# Minibinder variants against a Rhizobium NtrC family response regulator

The binder covers a largely hydrophobic surface of a DNA-binding NtrC family response regulator from Rhizobium, where a helix lies beside two strands and a tryptophan-bearing loop. The 76-residue minibinder meets this surface mainly through its first helix. All structures and outcomes here are computational predictions, untested by experiment.

Target sequence: MSQGNLNGKKVLVVEDEYLQARTIADALMEHGADVIGPFPTVEKALQSCGRDVIDAAILDVKVGDVTSFPVAESLCRDGIPFIFLTGYDRAMIPPRFKWVPHYLKPFVGRDAPTALALAIAQLRSELPPRRPTRRPGS

Starting binder sequence: DPEFYIKVSKDKNGIITLRTNIVPGMSERWARFVLMHRALQNDLISVDTKLYDFKFDKYEEGDETIMSLRIRKKPQ

In silico complex, binder last:
Amino acid sequence: MSQGNLNGKKVLVVEDEYLQARTIADALMEHGADVIGPFPTVEKALQSCGRDVIDAAILDVKVGDVTSFPVAESLCRDGIPFIFLTGYDRAMIPPRFKWVPHYLKPFVGRDAPTALALAIAQLRSELPPRRPTRRPGS
Amino acid sequence: DPEFYIKVSKDKNGIITLRTNIVPGMSERWARFVLMHRALQNDLISVDTKLYDFKFDKYEEGDETIMSLRIRKKPQ
Repeated sequence: MSQGNLNGKKVLVVEDEYLQARTIADALMEHGADVIGPFPTVEKALQSCGRDVIDAAILDVKVGDVTSFPVAESLCRDGIPFIFLTGYDRAMIPPRFKWVPHYLKPFVGRDAPTALALAIAQLRSELPPRRPTRRPGS
Repeated sequence: DPEFYIKVSKDKNGIITLRTNIVPGMSERWARFVLMHRALQNDLISVDTKLYDFKFDKYEEGDETIMSLRIRKKPQ
């Protein structure tokens, strides 16, 4: 019924823990999304932001020894909605991202991908189409 | 800079209203996303969203720009 809510949408995933990354990707694909990644590093995720069309994202706040905030800034600049996954490091989220939805890790099952899918589906019926991000040489 | 908030209320007819202020750096699209996500995240509505009518409104209140989401369960 609601499993196709992300049909035709490309969703970026940045997560360096294998089992979490797989769980997130599987849940997104159950909603019809094309998953970009999962990327275990901020560097690979940033390359994707400069190259790929991205409709939404799920970002772990901490990726290895760095934060995903450079990815978040790129997505915000392009008007692309996303959510954070956070552990005990939620205090690291800067004030400029306080309004971004977040889920505390470890989380059970598919709650974050499901909420993202349903929220995006509702927005498609209510908003004009947004422009894709610009890509050199793509 | 105004502080971000979400306020939730329910009227006597069961209509749920979520309101947020649009702060610098937040587009209308982001405000709509945030309100819809909060409704789902906090179990204010079920995941069967077809059971509900959703209405977004944007308006000014004092020095703030408000995005509002009203949610009403459909009659059976």

Each variant is made from, and compared with, the parent sequence, meaning the best binder design so far.

## Phenylalanine 33 to leucine

Binder Phe33, on the first helix, nestles among target Pro81, Ile83, Pro101, Leu116, Ala119, Ile120 and Leu123. The leucine variant ranks lower. No reliable binding arrangement is predicted, perhaps because leucine underfills this hydrophobic pocket.

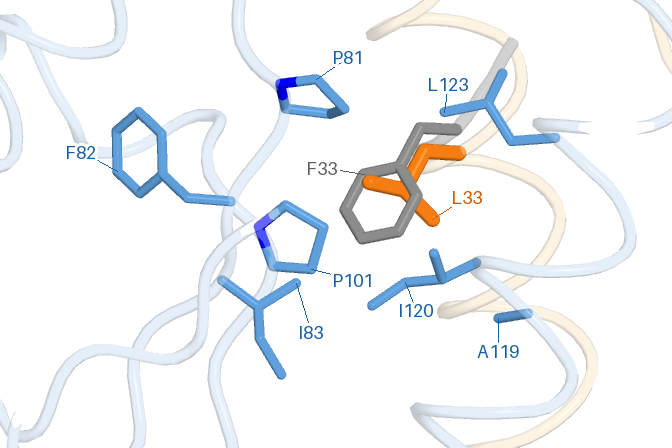
Phenylalanine 33 (old side chain, gray) to leucine (new, orange), with target residues including Pro81, Ile83 and Ala119 in blue. These views use one predicted model apiece and draw its polar contacts as dashes; the text counts only contacts that most of the models share.

## Leucine 40 to tyrosine

Further along the helix, binder Leu40 touches target Leu118 and Ala119. Tyrosine is predicted to be neutral and is not kept. It contacts target Thr114, Ala115 and Leu118, but losses elsewhere, including binder Gln41's hydrogen bond, may offset any gain.

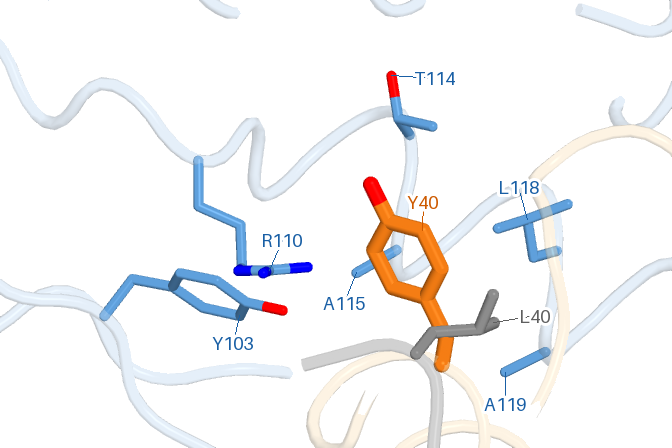
Leucine 40 to tyrosine, with target Thr114, Ala115 and Leu118.

## Arginine 32 to lysine and phenylalanine 33 to asparagine

Binder Arg32 rests against target Leu123, beside the pocket holding binder Phe33. The double mutant is predicted to bind far worse and cannot be placed confidently. A polar amide would plausibly suit that pocket poorly, although this variant does not separate the mutations.

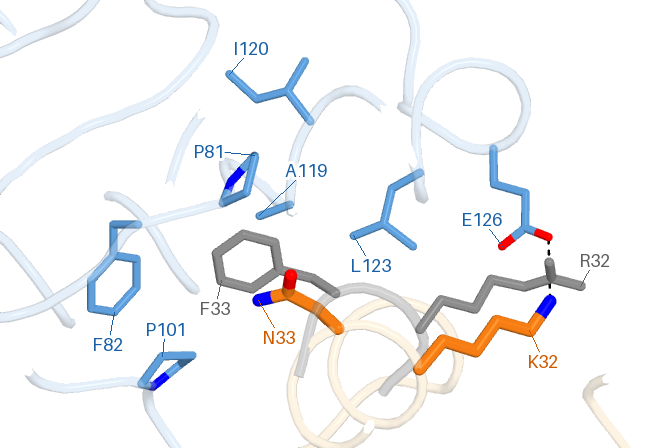
Arginine 32 to lysine and phenylalanine 33 to asparagine, with target Pro81, Leu123 and Glu126.

## Glutamine 41 to valine

Gln41, on the binder helix, hydrogen-bonds to the backbone of target His102 and touches target Tyr103. Valine ranks far lower, leaving the complex uncertain. Its side chain cannot hydrogen-bond and is less suited to helices, and either may contribute.

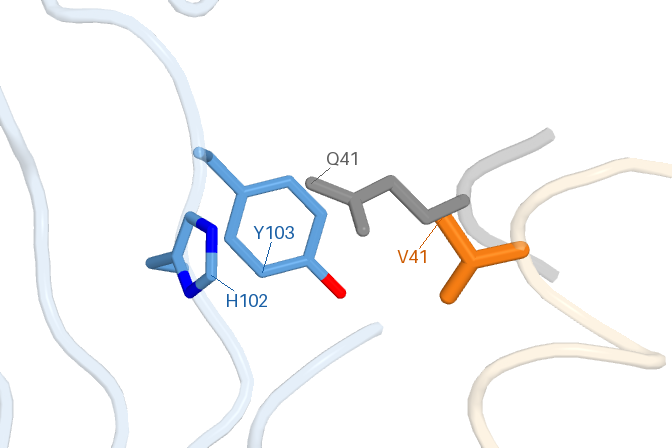
Glutamine 41 to valine, with target His102 and Tyr103.

## Histidine 37 to leucine

One turn earlier, binder His37 contacts target Pro101, Tyr103 and Ala115, hydrogen-bonding to the tyrosine. Leucine is predicted to be deleterious. No dependable pose emerges, but the loss of a flat, hydrogen-bonding ring is a likely cause.

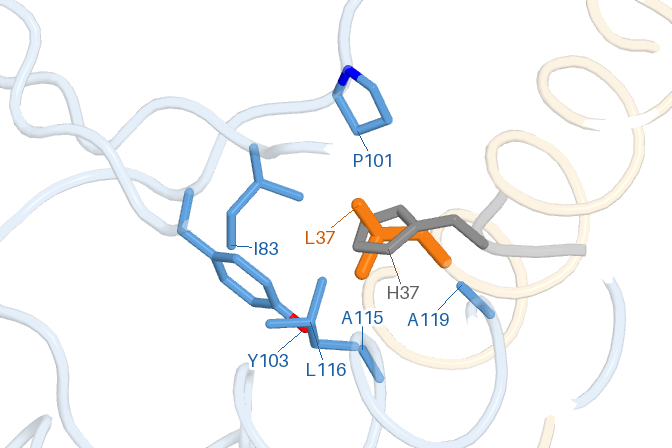
Histidine 37 to leucine, with target Pro101, Tyr103 and Ala115.

## Phenylalanine 4 to isoleucine

Phe4, in a binder loop, leans on target Trp99. With isoleucine, the design is expected to be a much weaker binder. Its placement is unresolved; a shorter, branched side chain may fail to replace the aromatic contact.

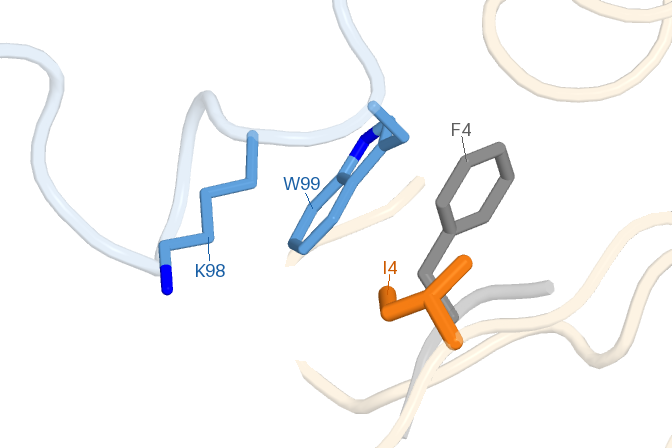
Phenylalanine 4 to isoleucine, with target Lys98 and Trp99.

## Phenylalanine 54 to leucine

Phe54, on the binder's third strand, lies against target Gln122. Leucine is inferior by the score and yields no trustworthy complex. The larger ring may support either this contact or the binder's own fold.

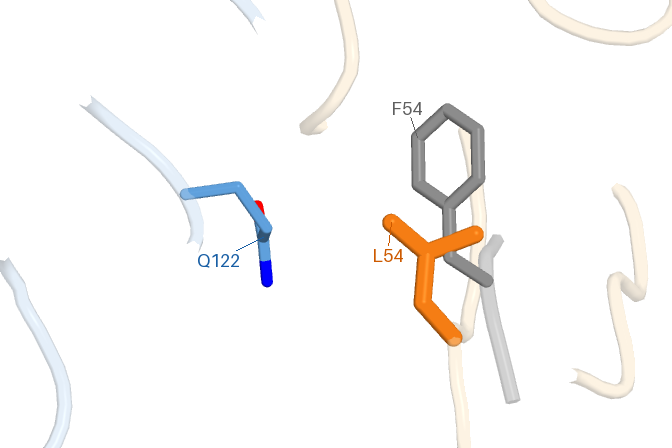
Phenylalanine 54 to leucine, with target Gln122.

## Methionine 26 to lysine

Met26, in the loop before the binder helix, also touches target Trp99. Lysine ranks lower, with no clear binding geometry. A charge may be costly in this nonpolar cluster.

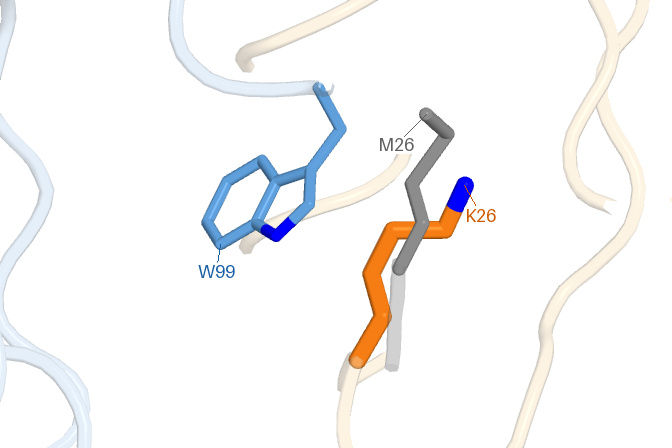
Methionine 26 to lysine, with target Trp99.

## Methionine 26 to valine

Here a shorter hydrophobic residue replaces binder Met26 beside target Trp99. The variant is predicted to bind worse, and its pose is uncertain. Together with lysine, this suggests that the position needs both reach and nonpolar character.

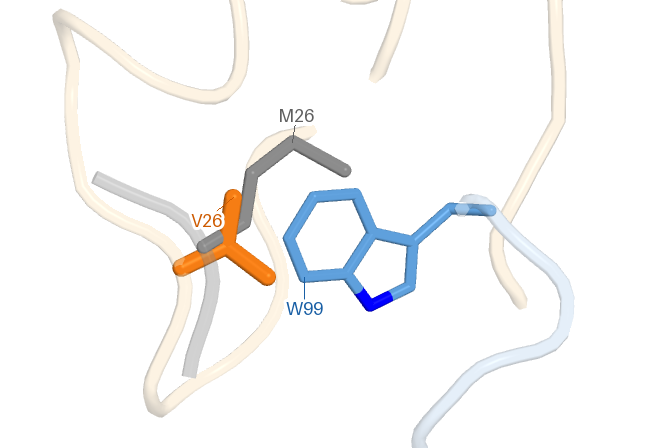
Methionine 26 to valine, with target Trp99.

## Arginine 32 to lysine

Binder Arg32, which touches target Leu123, now changes alone. The mutation is predicted to be beneficial and enters the parent sequence. Binder Lys32 forms a salt bridge with target Glu126, while binder Phe56 gains contact with target Leu123. These interactions probably explain the gain, and the result implicates asparagine in the earlier double mutant.

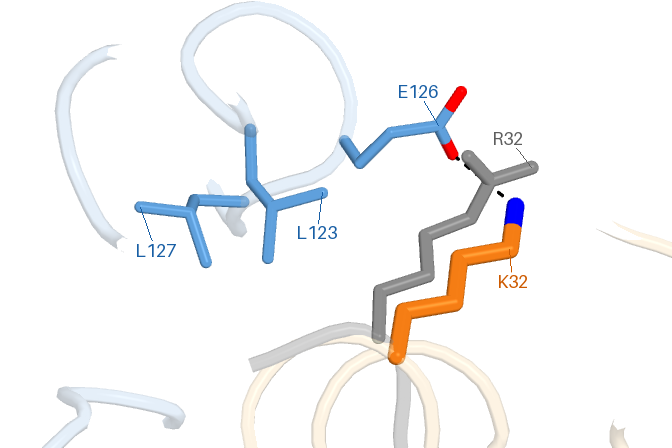
Arginine 32 to lysine, with target Leu123, Glu126 and Leu127.

## Tryptophan 30 to glutamine

Trp30, on the binder helix, contacts target Pro81, Phe82, Trp99 and Val100. Glutamine ranks far higher and is carried forward. It lies against target Gly79, Ile80 and Trp99 and hydrogen-bonds to the Ile80 backbone, while binder Val34 gains contact with target Pro101. This target loop seems to prefer a slim polar partner for its backbone over a bulky ring.

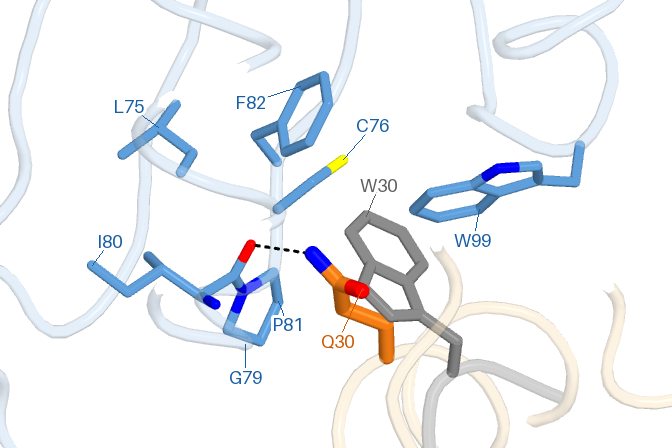
Tryptophan 30 to glutamine, with target Gly79, Ile80 and Trp99.

## Arginine 29 to asparagine and glutamine 30 to phenylalanine

In the parent sequence, Arg29 touches target Pro81 and Arg130, and binder Gln30 bonds to target Ile80. Changing both is predicted to be strongly deleterious. Binder Asn29 hydrogen-bonds to the backbone of target Gly79 and touches target Leu127, while binder Phe30 resumes the tryptophan's former contacts. Losing the glutamine's hydrogen bond is a plausible cause, but neither mutation is tested alone.

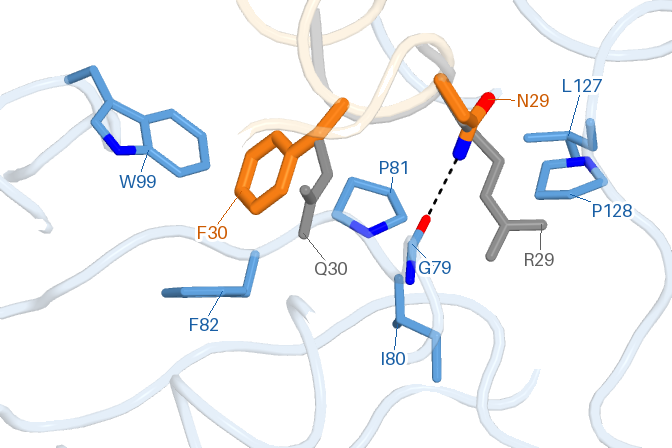
Arginine 29 to asparagine and glutamine 30 to phenylalanine, with target Gly79, Pro81, Trp99 and Leu127.

## Phenylalanine 33 to leucine, alongside Lys32 and Gln30

Binder Phe33 still occupies its pocket, though it no longer touches target Leu123. In this background, leucine is far inferior by the score. It reaches target Pro81, Phe82 and Leu116 but loses Ile83, Pro101, Ala119 and Ile120, supporting the idea that it is too small to span the pocket.

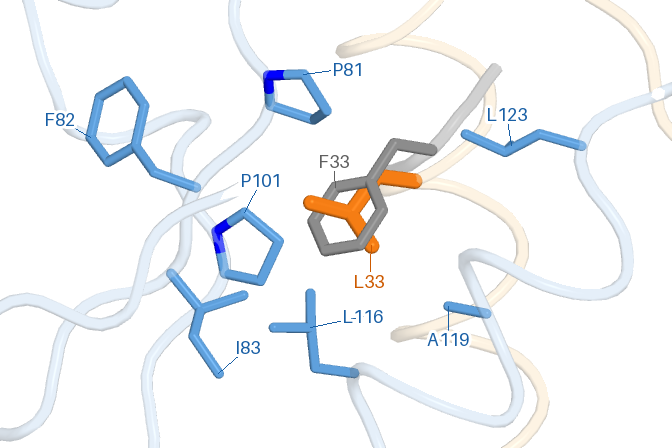
Phenylalanine 33 to leucine, with target Pro81, Phe82 and Leu116.

## Methionine 36 to valine and aspartate 43 to glutamine

Met36, on the binder helix, touches target Ala119 and Gln122, whereas binder loop residue Asp43 has no persistent target contact. The variant is expected to be a stronger binder and becomes the parent sequence. Val36 keeps the same partners, and Gln43 still lacks any. Binder Thr49 gains contact with target Leu118, while binder Leu40 loses target Ala119. These shifts do not clearly explain the gain, and neither mutation can be credited alone.

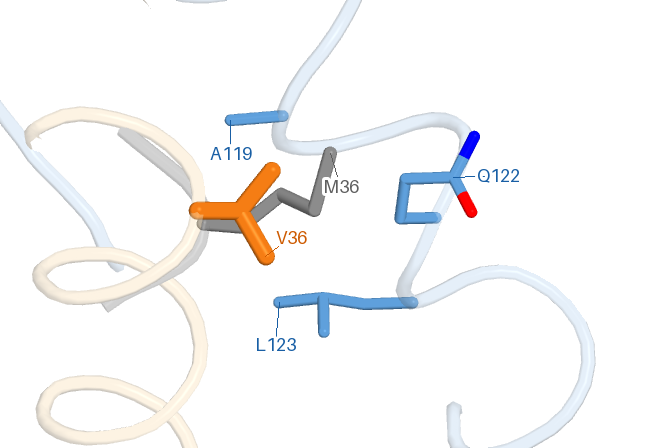
Methionine 36 to valine, with target Ala119, Gln122 and Leu123.

## Lysine 32 to arginine

Binder Lys32 touches target Leu123 and pairs with target Glu126. Restoring arginine ranks about the same, so lysine stays. Arginine now forms the salt bridge too, suggesting that the charge pair matters more than which residue supplies it.

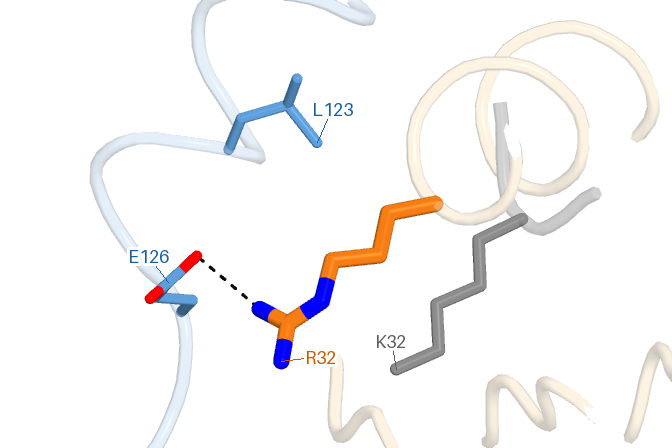
Lysine 32 to arginine, with target Leu123 and Glu126.

## Valine 34 to alanine

Val34, on the binder helix, sits against target Trp99 and Pro101. The alanine variant is predicted to bind far worse. Its methyl group only grazes these residues, probably leaving a gap in the interface.

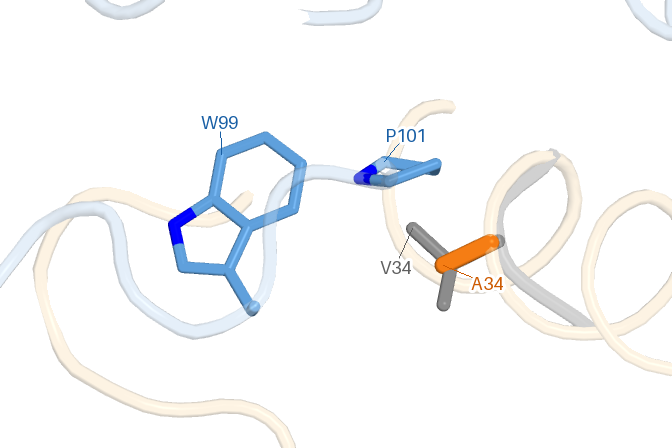
Valine 34 to alanine, with target Trp99 and Pro101.

## Valine 34 to isoleucine

This mutation adds a carbon to binder Val34, beside target Trp99 and Pro101. It is predicted to be neutral, and valine remains. Isoleucine keeps both contacts, so valine appears to fill the space sufficiently.

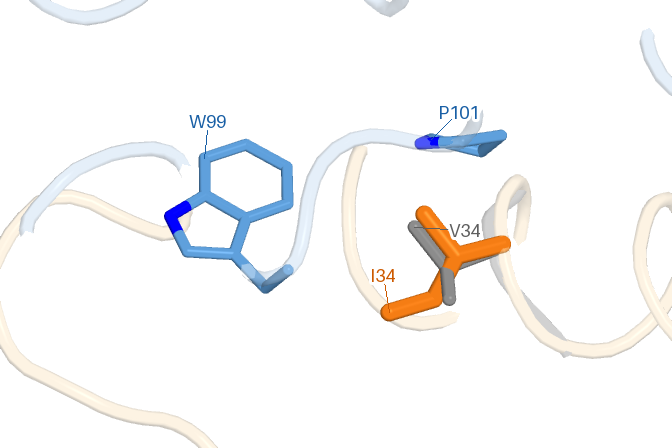
Valine 34 to isoleucine, with target Trp99 and Pro101.

## The final design and what the target favors

The best design combines arginine 32 to lysine, tryptophan 30 to glutamine, methionine 36 to valine and aspartate 43 to glutamine. It ranks far higher than the start, with a confidently predicted interface.

Final binder sequence: DPEFYIKVSKDKNGIITLRTNIVPGMSERQAKFVLVHRALQNQLISVDTKLYDFKFDKYEEGDETIMSLRIRKKPQ

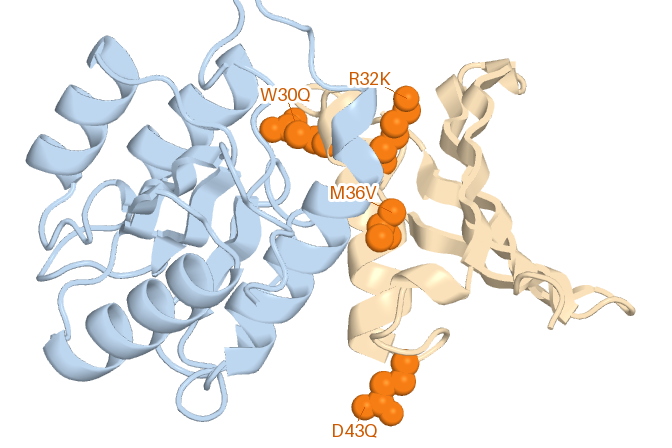
The final complex, with the target pale blue, the binder pale orange and side chains that differ from the start as orange spheres.

The predictions favor a binder helix with a well-filled hydrophobic center. Binder Phe33 spans the pocket between the target's helix and strands, and valine or isoleucine at position 34 covers target Trp99 and Pro101. Binder Phe4 and Met26 also surround that tryptophan, while binder Phe54 meets target Gln122.

Around this center, they favor matched polar groups on the binder: Gln30 and Gln41 for the target backbone at Ile80 and His102, His37 for target Tyr103, and a positive residue at position 32 that reaches target Glu126. Binder position 40 accepts leucine or tyrosine. The predictions disfavor replacing the binder's rings at 4, 33, 37 or 54 with aliphatic side chains, shrinking 34, shortening or charging 26, placing valine at 41, or putting a bulky aromatic residue at 30.